The target is bacteriophage Gp15 protein: MEYGLPTKMEIGGAVYDIRTDFRVALDIHAALNDMDLEPDVRAYEVLHIFYPEADAIPEEYQQEAVDKCLEFLQGGRMQPASGQKEPRLVDWEQDYPLIVGPVNRVMGQEVRALEYLHWWTFLNAYYEIGDCFFAQIVSLRDKLSKEKQLDKTDREFYRKNRTLVDIKQAVSHEEQETLNAWLHPMKGGTDDAEC

The starting design is an 86-residue minibinder: SNDEELKTPEGQAKIRRTLKMLLKKFLELEEEWAKTSDPERRREIREIVLRIKAIVEEFKKYATGVNIYLVPYILKKLNKALKKMQ

Predicted structure:
Amino acid sequence: MEYGLPTKMEIGGAVYDIRTDFRVALDIHAALNDMDLEPDVRAYEVLHIFYPEADAIPEEYQQEAVDKCLEFLQGGRMQPASGQKEPRLVDWEQDYPLIVGPVNRVMGQEVRALEYLHWWTFLNAYYEIGDCFFAQIVSLRDKLSKEKQLDKTDREFYRKNRTLVDIKQAVSHEEQETLNAWLHPMKGGTDDAEC
Amino acid sequence: SNDEELKTPEGQAKIRRTLKMLLKKFLELEEEWAKTSDPERRREIREIVLRIKAIVEEFKKYATGVNIYLVPYILKKLNKALKKMQ
């Protein structure tokens, strides 16, 4: 197990540089969630955003490279293969203006002024933000996704903040499953028939 | 002035929408080029694809964030198609 912050990635036995600044990770999330683009275009963007040397990664290892990028985005945690039961409560692109303030509080500084901040450092601070206005947004989204009974205070909050609570660009379940299938082939092994 | 407007978040969103529309238009033209046998139409399609390339190359100068990588993807596709369309 590595105890440090990753700055390189092993793909197919070769080591590649990776871009680890939190702003890069936000751009990768934006590319993944762009519903107007086909999965191959999104995969191309993700690879080139994350790996400066993306063009040097052999085609047979590009799936591994995307998988490791997704693992990096999650702080090194593997998502369950059947994670489709979890509602989407956070959209990094939409929510960023509400997230950065609480993160600054945890970090004790303005992170946007830093020349560099590793994504995992940003993400760990994000997990520690606690109670704040953004946490109320997420809490309300969770209630809406699970049950429709809001008390009077929650209904007033939703009415006043509807544009912040409603996620403007939700990725559909079909699109999410297509992206997962592209990233994790069902039958295993390489697809030599297409080569 | 216009250059500075394009570098704002709103300008980048406009660039991205335009790039996506151009990519879609190009893919439709590439499909039409493959299906038609009319030499005049094939020449017209090639001229339109060259104009799309010029527009995408102009946006390359202003692209930031995610747009930095969409531009080379589109240019790679355009160049490959233009070699076939000679």
């Amino acid at each position: 197990m590595e105890y440090g912050l990753p700055t390189k990635m092993e793909i197919g036995g070769a080591v590649y540089d990776i871009r680890t600044d939190f702003r890069v990770a936000l751009d990768i999330h934006a590319a993944l969630n762009d519903m107007d683009l086909e999965p191959d275009v999104r995969a191309y963007e993700v690879l080139h955003i994350f790996y400066p040397e993306a063009d040097a990664i052999p085609e047979e290892y590009q799936q591994e490279a995307v998988d490791k990028c997704l693992e990096f985005l999650q702080g090194g945690r593997m998502q369950p293969a059947s994670g489709q039961k979890e509602p989407r409560l956070v959209d990094w692109e939409q929510d960023y203006p509400l997230i950065v303030g609480p993160v600054n509080r945890v970090m004790g500084q303005e992170v946007r002024a830093l020349e560099y901040l590793h994504w995992w450092t940003f993400l760990n601070a994000y997990y520690e933000i606690g109670d704040c206005f953004f946490a109320q947004i997420v809490s309300l989204r969770d209630k809406l996704s699970k049950e429709k009974q809001l008390d009077k205070t929650d209904r007033e909050f939703y009415r006043k903040n509807r544009t912040l609570v409603d996620i403007k660009q939700a990725v559909s379940h079909e699109e999410q499953e297509t992206l997962n299938a592209w990233l994790h082939p069902m039958k295993g092994g390489t697809d030599d028939a297409e080569c | 002035s216009n250059d500075e407007e394009l570098k704002t978040p709103e300008g980048q969103a406009k660039i991205r929408r335009t790039l996506k529309m151009l990519l879609k238009k190009f893919l439709e033209l590439e499909e039409e080029w493959a299906k038609t046998s009319d030499p005049e139409r094939r020449r017209e399609i090639r001229e339109i694809v060259l104009r799309i390339k010029a527009i995408v190359e102009e946006f390359k100068k202003y692209a930031t964030g995610v747009n930095i990588y969409l531009v080379p993807y589109i240019l790679k596709k355009l160049n490959k198609a233009l070699k076939k369309m000679q």

The site is rich in acidic residues. From binder helix 2, R16 forms salt bridges with target D34 and E45, and K20 with target D34 and D36. From binder helix 4, V66, Y69, L70 and Y73 lie against a surface that includes target D27, V41, Y44, E45, H48 and I49. All structures and binding outcomes here are computed, and none comes from an assay. Each candidate is made from the current lead, initially the starting design, and compared with it.

What does V66P do in binder helix 4?

Prediction: The calculation has no real preference, so valine stays. Proline rests against target D27 just as valine does.

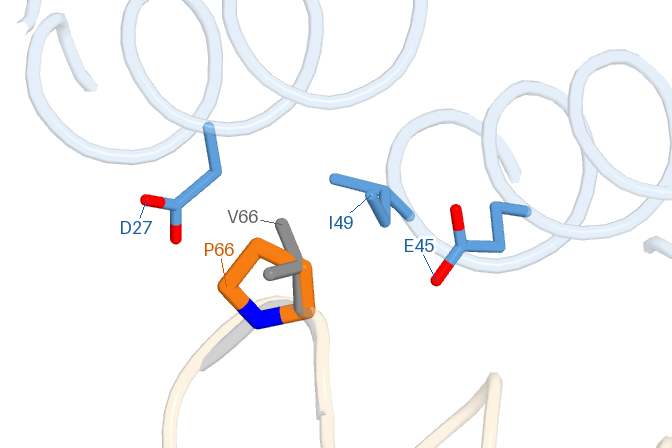
V66P near target D27, E45 and I49, with the old side chain overlaid in gray, the new one in orange and target residues in blue. These views use one predicted model apiece and draw its polar contacts as dashes; the discussion ignores those that don't recur across predictions.

What about V66K together with Y69N, in the same helix?

Prediction: The pair comes out about even and is not kept. Lysine leaves target D27 and only grazes A30, E45 and E93. Asparagine still meets target H48 but loses I49 and the hydrogen bond to R19. A new salt bridge from binder K77 to target D40 may compensate.

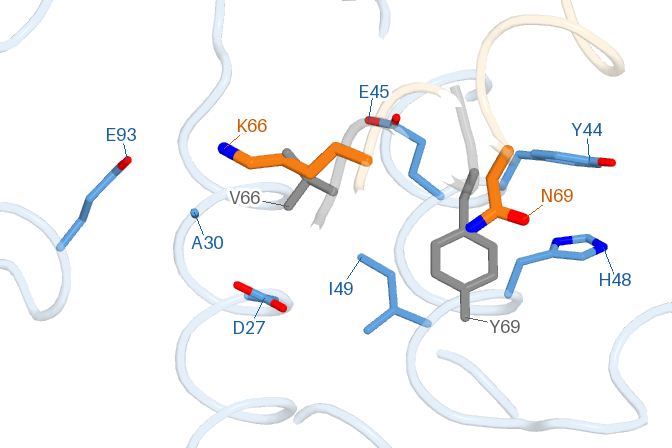
V66K and Y69N among target D27, A30, E45, H48, I49 and E93.

How does L78A, farther along helix 4, fare?

Prediction: It is favored by the calculation and becomes the current lead. Neither side chain holds a target contact, but binder M21 now meets target E175, and binder L23 meets target V41. The effect is presumably indirect.

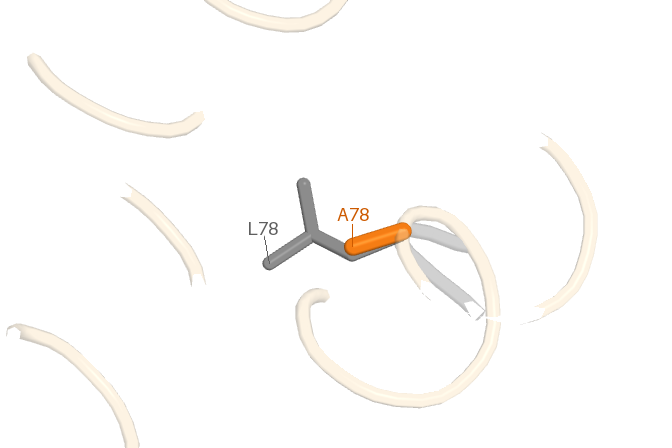
L78A, with no target residue close enough to draw.

What happens with T18Y in helix 2?

Prediction: The calculation disfavors it. Threonine only brushes target L179 and W182, whereas tyrosine lies against E175, T178 and W182. Binder I48 and R51 also gain contact with target L183, but binder V66 loses target A31. The large ring may gain its contacts at a cost to the fit elsewhere.

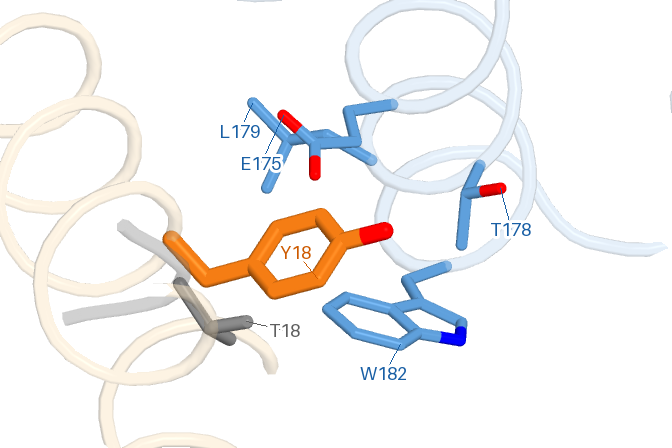
T18Y beside target E175, T178, L179 and W182.

Does exchanging one positive side chain for another matter, as K20R does in helix 2?

Prediction: This candidate is disfavored. Arginine keeps the salt bridges to target D34 and D36 and the contact with L37, but no longer packs against D36. Since the charge is unchanged, lysine's slimmer tip may simply fit this acidic loop better.

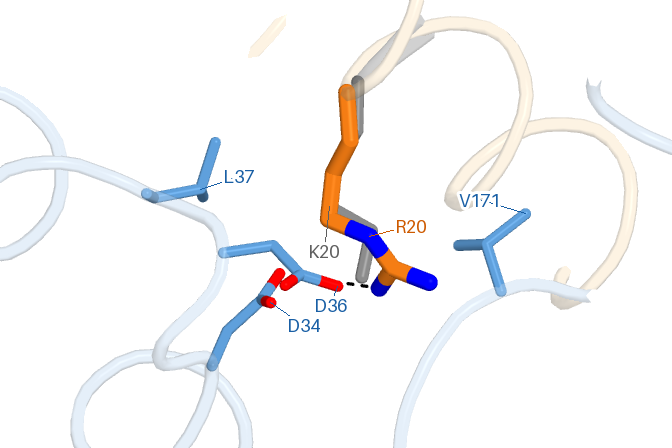
K20R with target D34, D36, L37 and V171.

Where does I48M, in helix 3, leave the design?

Prediction: It stands about level, and isoleucine stays. Isoleucine only skims target L183 and H184, and methionine finds no lasting partner. Binder L22 and R51 lose target L183 and P185, respectively, at no evident cost.

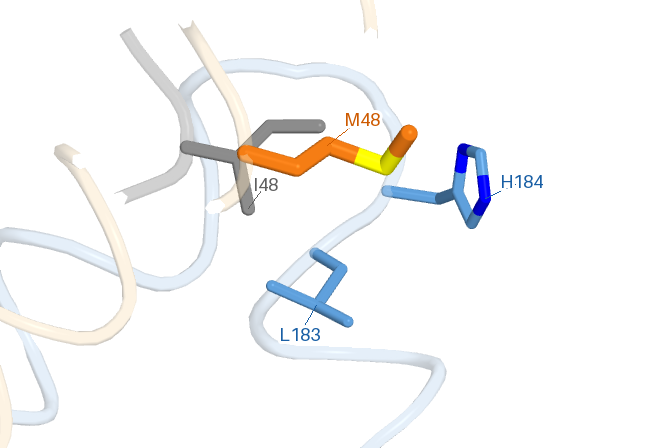
I48M near target L183 and H184.

How does the calculation treat V66S?

Prediction: Serine is disfavored. Valine sits against target A31 in the current lead, while serine only grazes target E45 and I49. Losing a small nonpolar contact with nothing in return may explain the result.

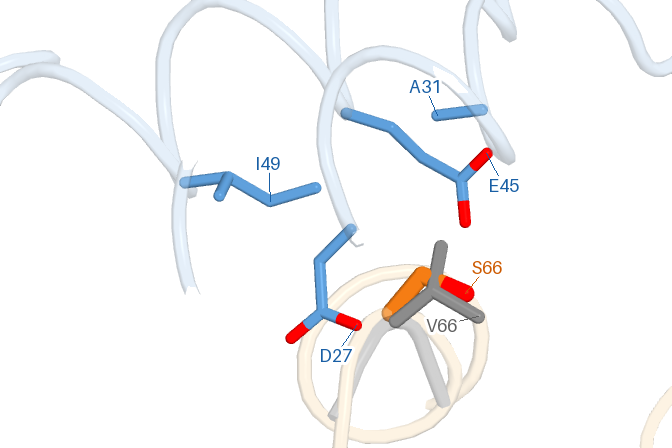
V66S with target D27, A31, E45 and I49.

What follows from combining K20Q in helix 2 with Y73E in helix 4?

Prediction: The pair is strongly disfavored, and the binder cannot be placed reliably. K20Q removes the charge that pairs with target D34 and D36. Y73E puts a negative charge where tyrosine hydrogen-bonds to target D40 and covers V41 and Y44. Either mutation, or both, could be responsible.

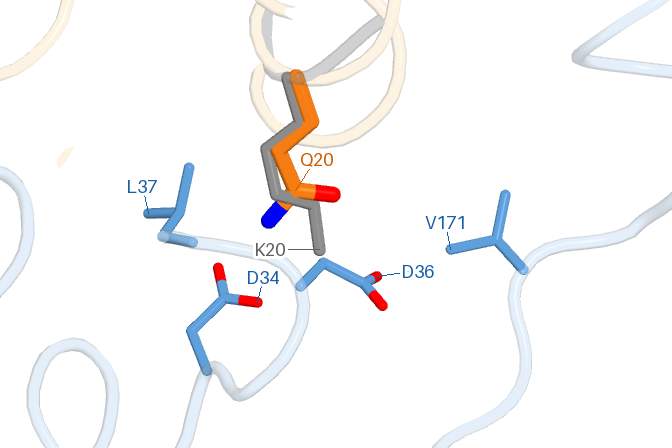
K20Q laid onto the earlier pose, near target D34, D36, L37 and V171.

What is the effect of L70H in helix 4?

Prediction: The calculation strongly disfavors it and finds no dependable binding arrangement. Leucine lies against target E45, and a flat, polar ring may be a poor substitute for its branched hydrocarbon in that space.

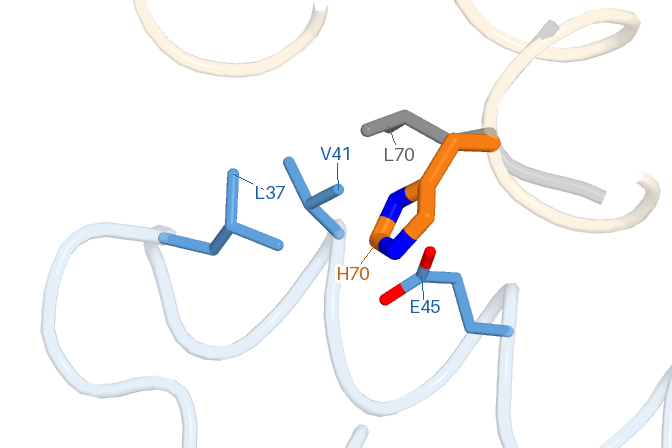
L70H laid onto the earlier pose, beside target L37, V41 and E45.

How does K25M in helix 2 compare?

Prediction: It is neither favored nor disfavored, so lysine stays. The side chain trades target L183 for L179 as the binder moves, and binder R17 and R51 lose their packing against target E175 and P185, respectively.

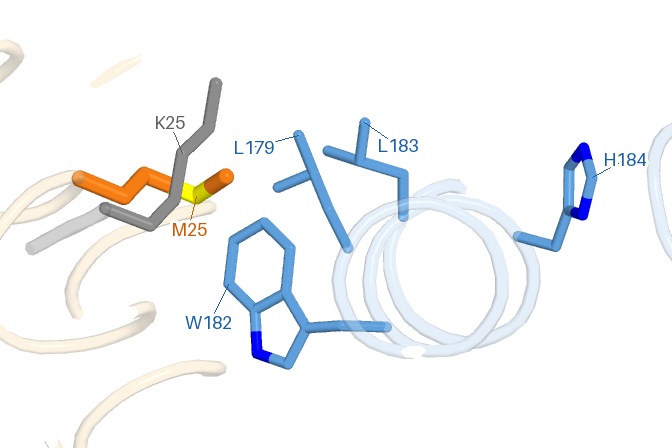
K25M with target L179, W182, L183 and H184.

What does a different aromatic ring, Y69W, do in helix 4?

Prediction: The calculation favors it, and it joins L78A in the current lead. Tryptophan gives up the hydrogen bond to target R19, keeps H48 and I49, and adds E45. The binder repositions, losing its R17 salt bridge to target E175 and its M21 contacts with target E175 and Q176. Broader coverage of the target helix plausibly outweighs these losses.

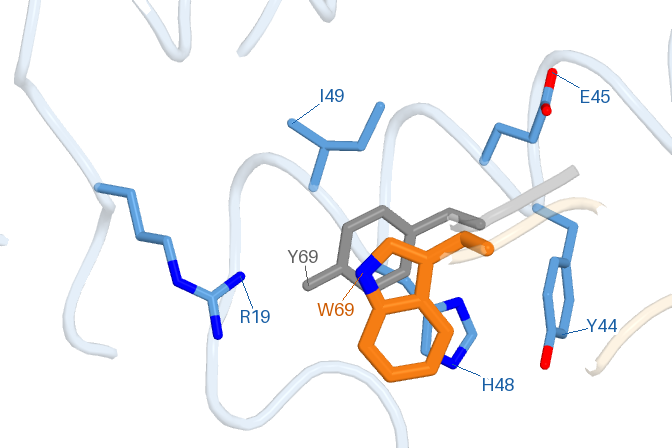
Y69W among target R19, Y44, E45, H48 and I49.

And Y73H, one helical turn away?

Prediction: This mutation is strongly disfavored. Histidine still meets target V41 and Y44 but lacks the hydrogen bond to D40. The binder shifts, and its W69 loses target E45. The shorter side chain probably cannot reach where tyrosine's hydroxyl does.

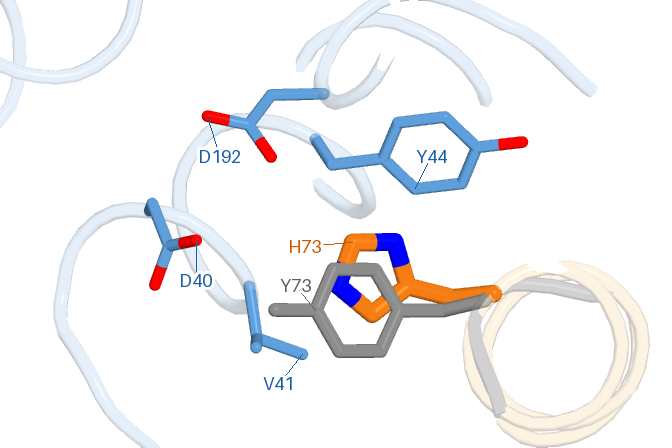
Y73H with target D40, V41, Y44 and D192.

What comes of G65Y, in the loop before helix 4?

Prediction: It is strongly disfavored by the calculation, with no trustworthy model of the complex. Glycine sits just within reach of target D27. There may be no room for a ring, or the loop may need glycine's backbone freedom.

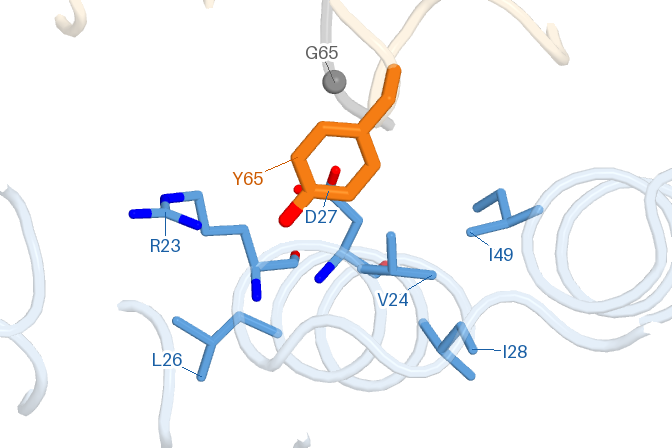
G65Y laid onto the earlier pose, near target R23, V24, L26, D27 and I28.

How does the neighboring position respond to V66Q?

Prediction: The calculation strongly disfavors glutamine. Valine's contacts with target D27 and A31 give way to contact with A30, and the binder moves. A compact nonpolar residue seems to suit this spot, as the tolerated proline also suggests; lysine's even result comes with a second mutation and is harder to read.

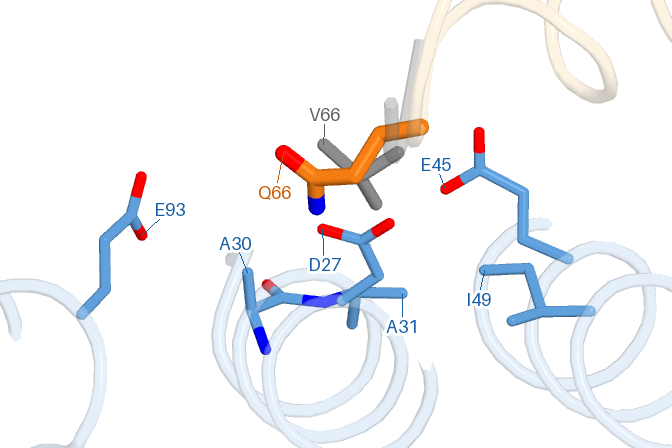
V66Q among target D27, A30, A31, E45 and I49.

What does K14I do in helix 2?

Prediction: The result is about the same, and the mutation is not kept. Neither residue engages the target steadily, although the binder shifts and its W69 loses target E45.

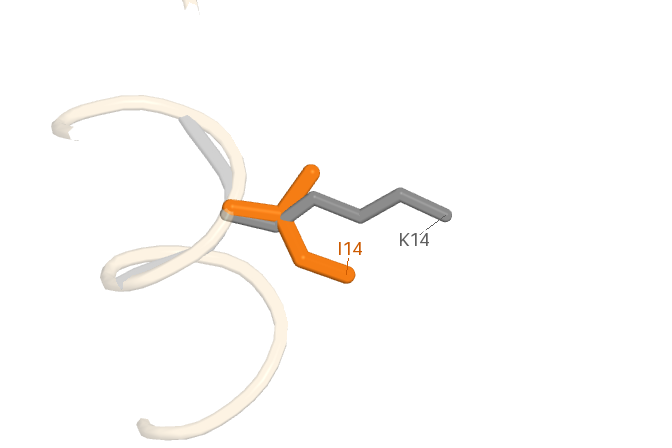
K14I, with no target residue near enough to show.

What about L22R in helix 2 together with P72Q in helix 4?

Prediction: The pair is favored by the calculation, and both enter the current lead. Where leucine has no stable contact, arginine hydrogen-bonds to target N180 and the backbone of C195, and also lies against C195. Binder position 72 only brushes target Y44, before and after. As the binder resettles, its K14 meets target L179, and its R17 meets target V171 and forms a salt bridge with E175. Arginine's long polar reach is a tempting explanation, but neither mutation is tested alone.

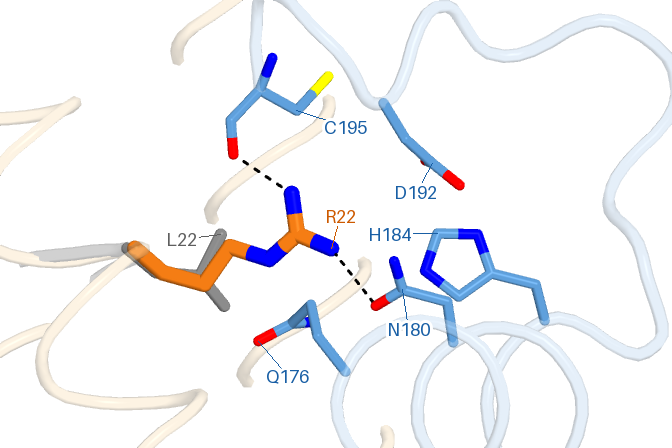
L22R with target Q176, N180, H184, D192 and C195.

How does K20R fare in this new background?

Prediction: Here it is strongly disfavored. Lysine holds target D34, D36 and L37, while the arginine candidate has no reliable placement. This again suggests that shape matters as well as charge.

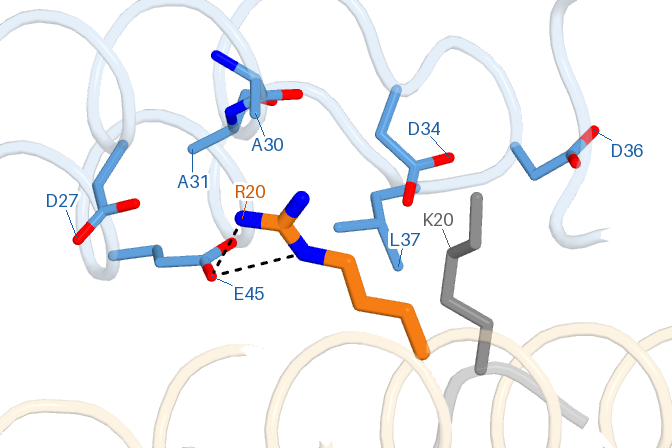
K20R near target D34, D36, L37 and E45.

What happens with Y73V in helix 4?

Prediction: The calculation disfavors it. Valine touches target Y44, E45 and H48 but loses V41 and the hydrogen bond to D40. In the shifted complex, binder V66 and W69 gain contacts, while the links from binder R17, R22 and L23 to target E175, N180 and V41, respectively, break. Tyrosine may help set the position of the whole binder.

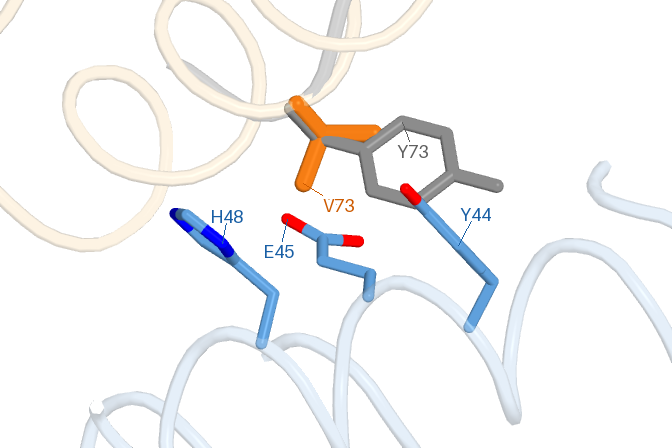
Y73V beside target Y44, E45 and H48.

The best design overall carries L22R, Y69W, P72Q and L78A, and the calculation strongly favors it over the start, with a confidently modelled interface: SNDEELKTPEGQAKIRRTLKMRLKKFLELEEEWAKTSDPERRREIREIVLRIKAIVEEFKKYATGVNIWLVQYILKKANKALKKMQ

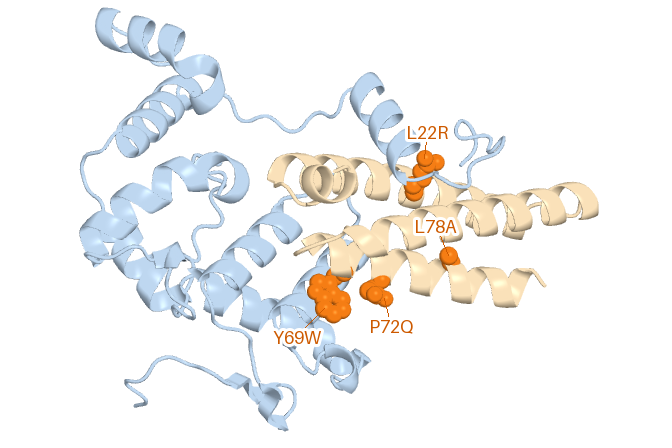
The final complex, with the target pale blue, the binder pale orange and the mutated side chains as orange spheres.

Against this target, the predictions favor positive side chains on binder helix 2: R16 for target D34 and E45, R17 for target E175, and lysine in particular at position 20 for target D34 and D36. On binder helix 4 they favor a compact nonpolar residue at 66, tryptophan at 69 across target E45, H48 and I49, leucine at 70, and tyrosine at 73, which both covers target V41 and Y44 and hydrogen-bonds to D40.

They also favor alanine at binder position 78, away from direct contact, and R22 together with Q72. In the final model, binder R22 and helix 3 hold the target's C-terminal end, including a salt bridge from binder R41 to target E194, while helix 1 rests on target W182.

The binder changes to avoid, by these predictions, are tyrosine at 18 or 65, arginine at 20, serine or glutamine at 66, histidine at 70, and histidine or valine at 73. Preserving a charge or adding contacts does not by itself preserve predicted binding.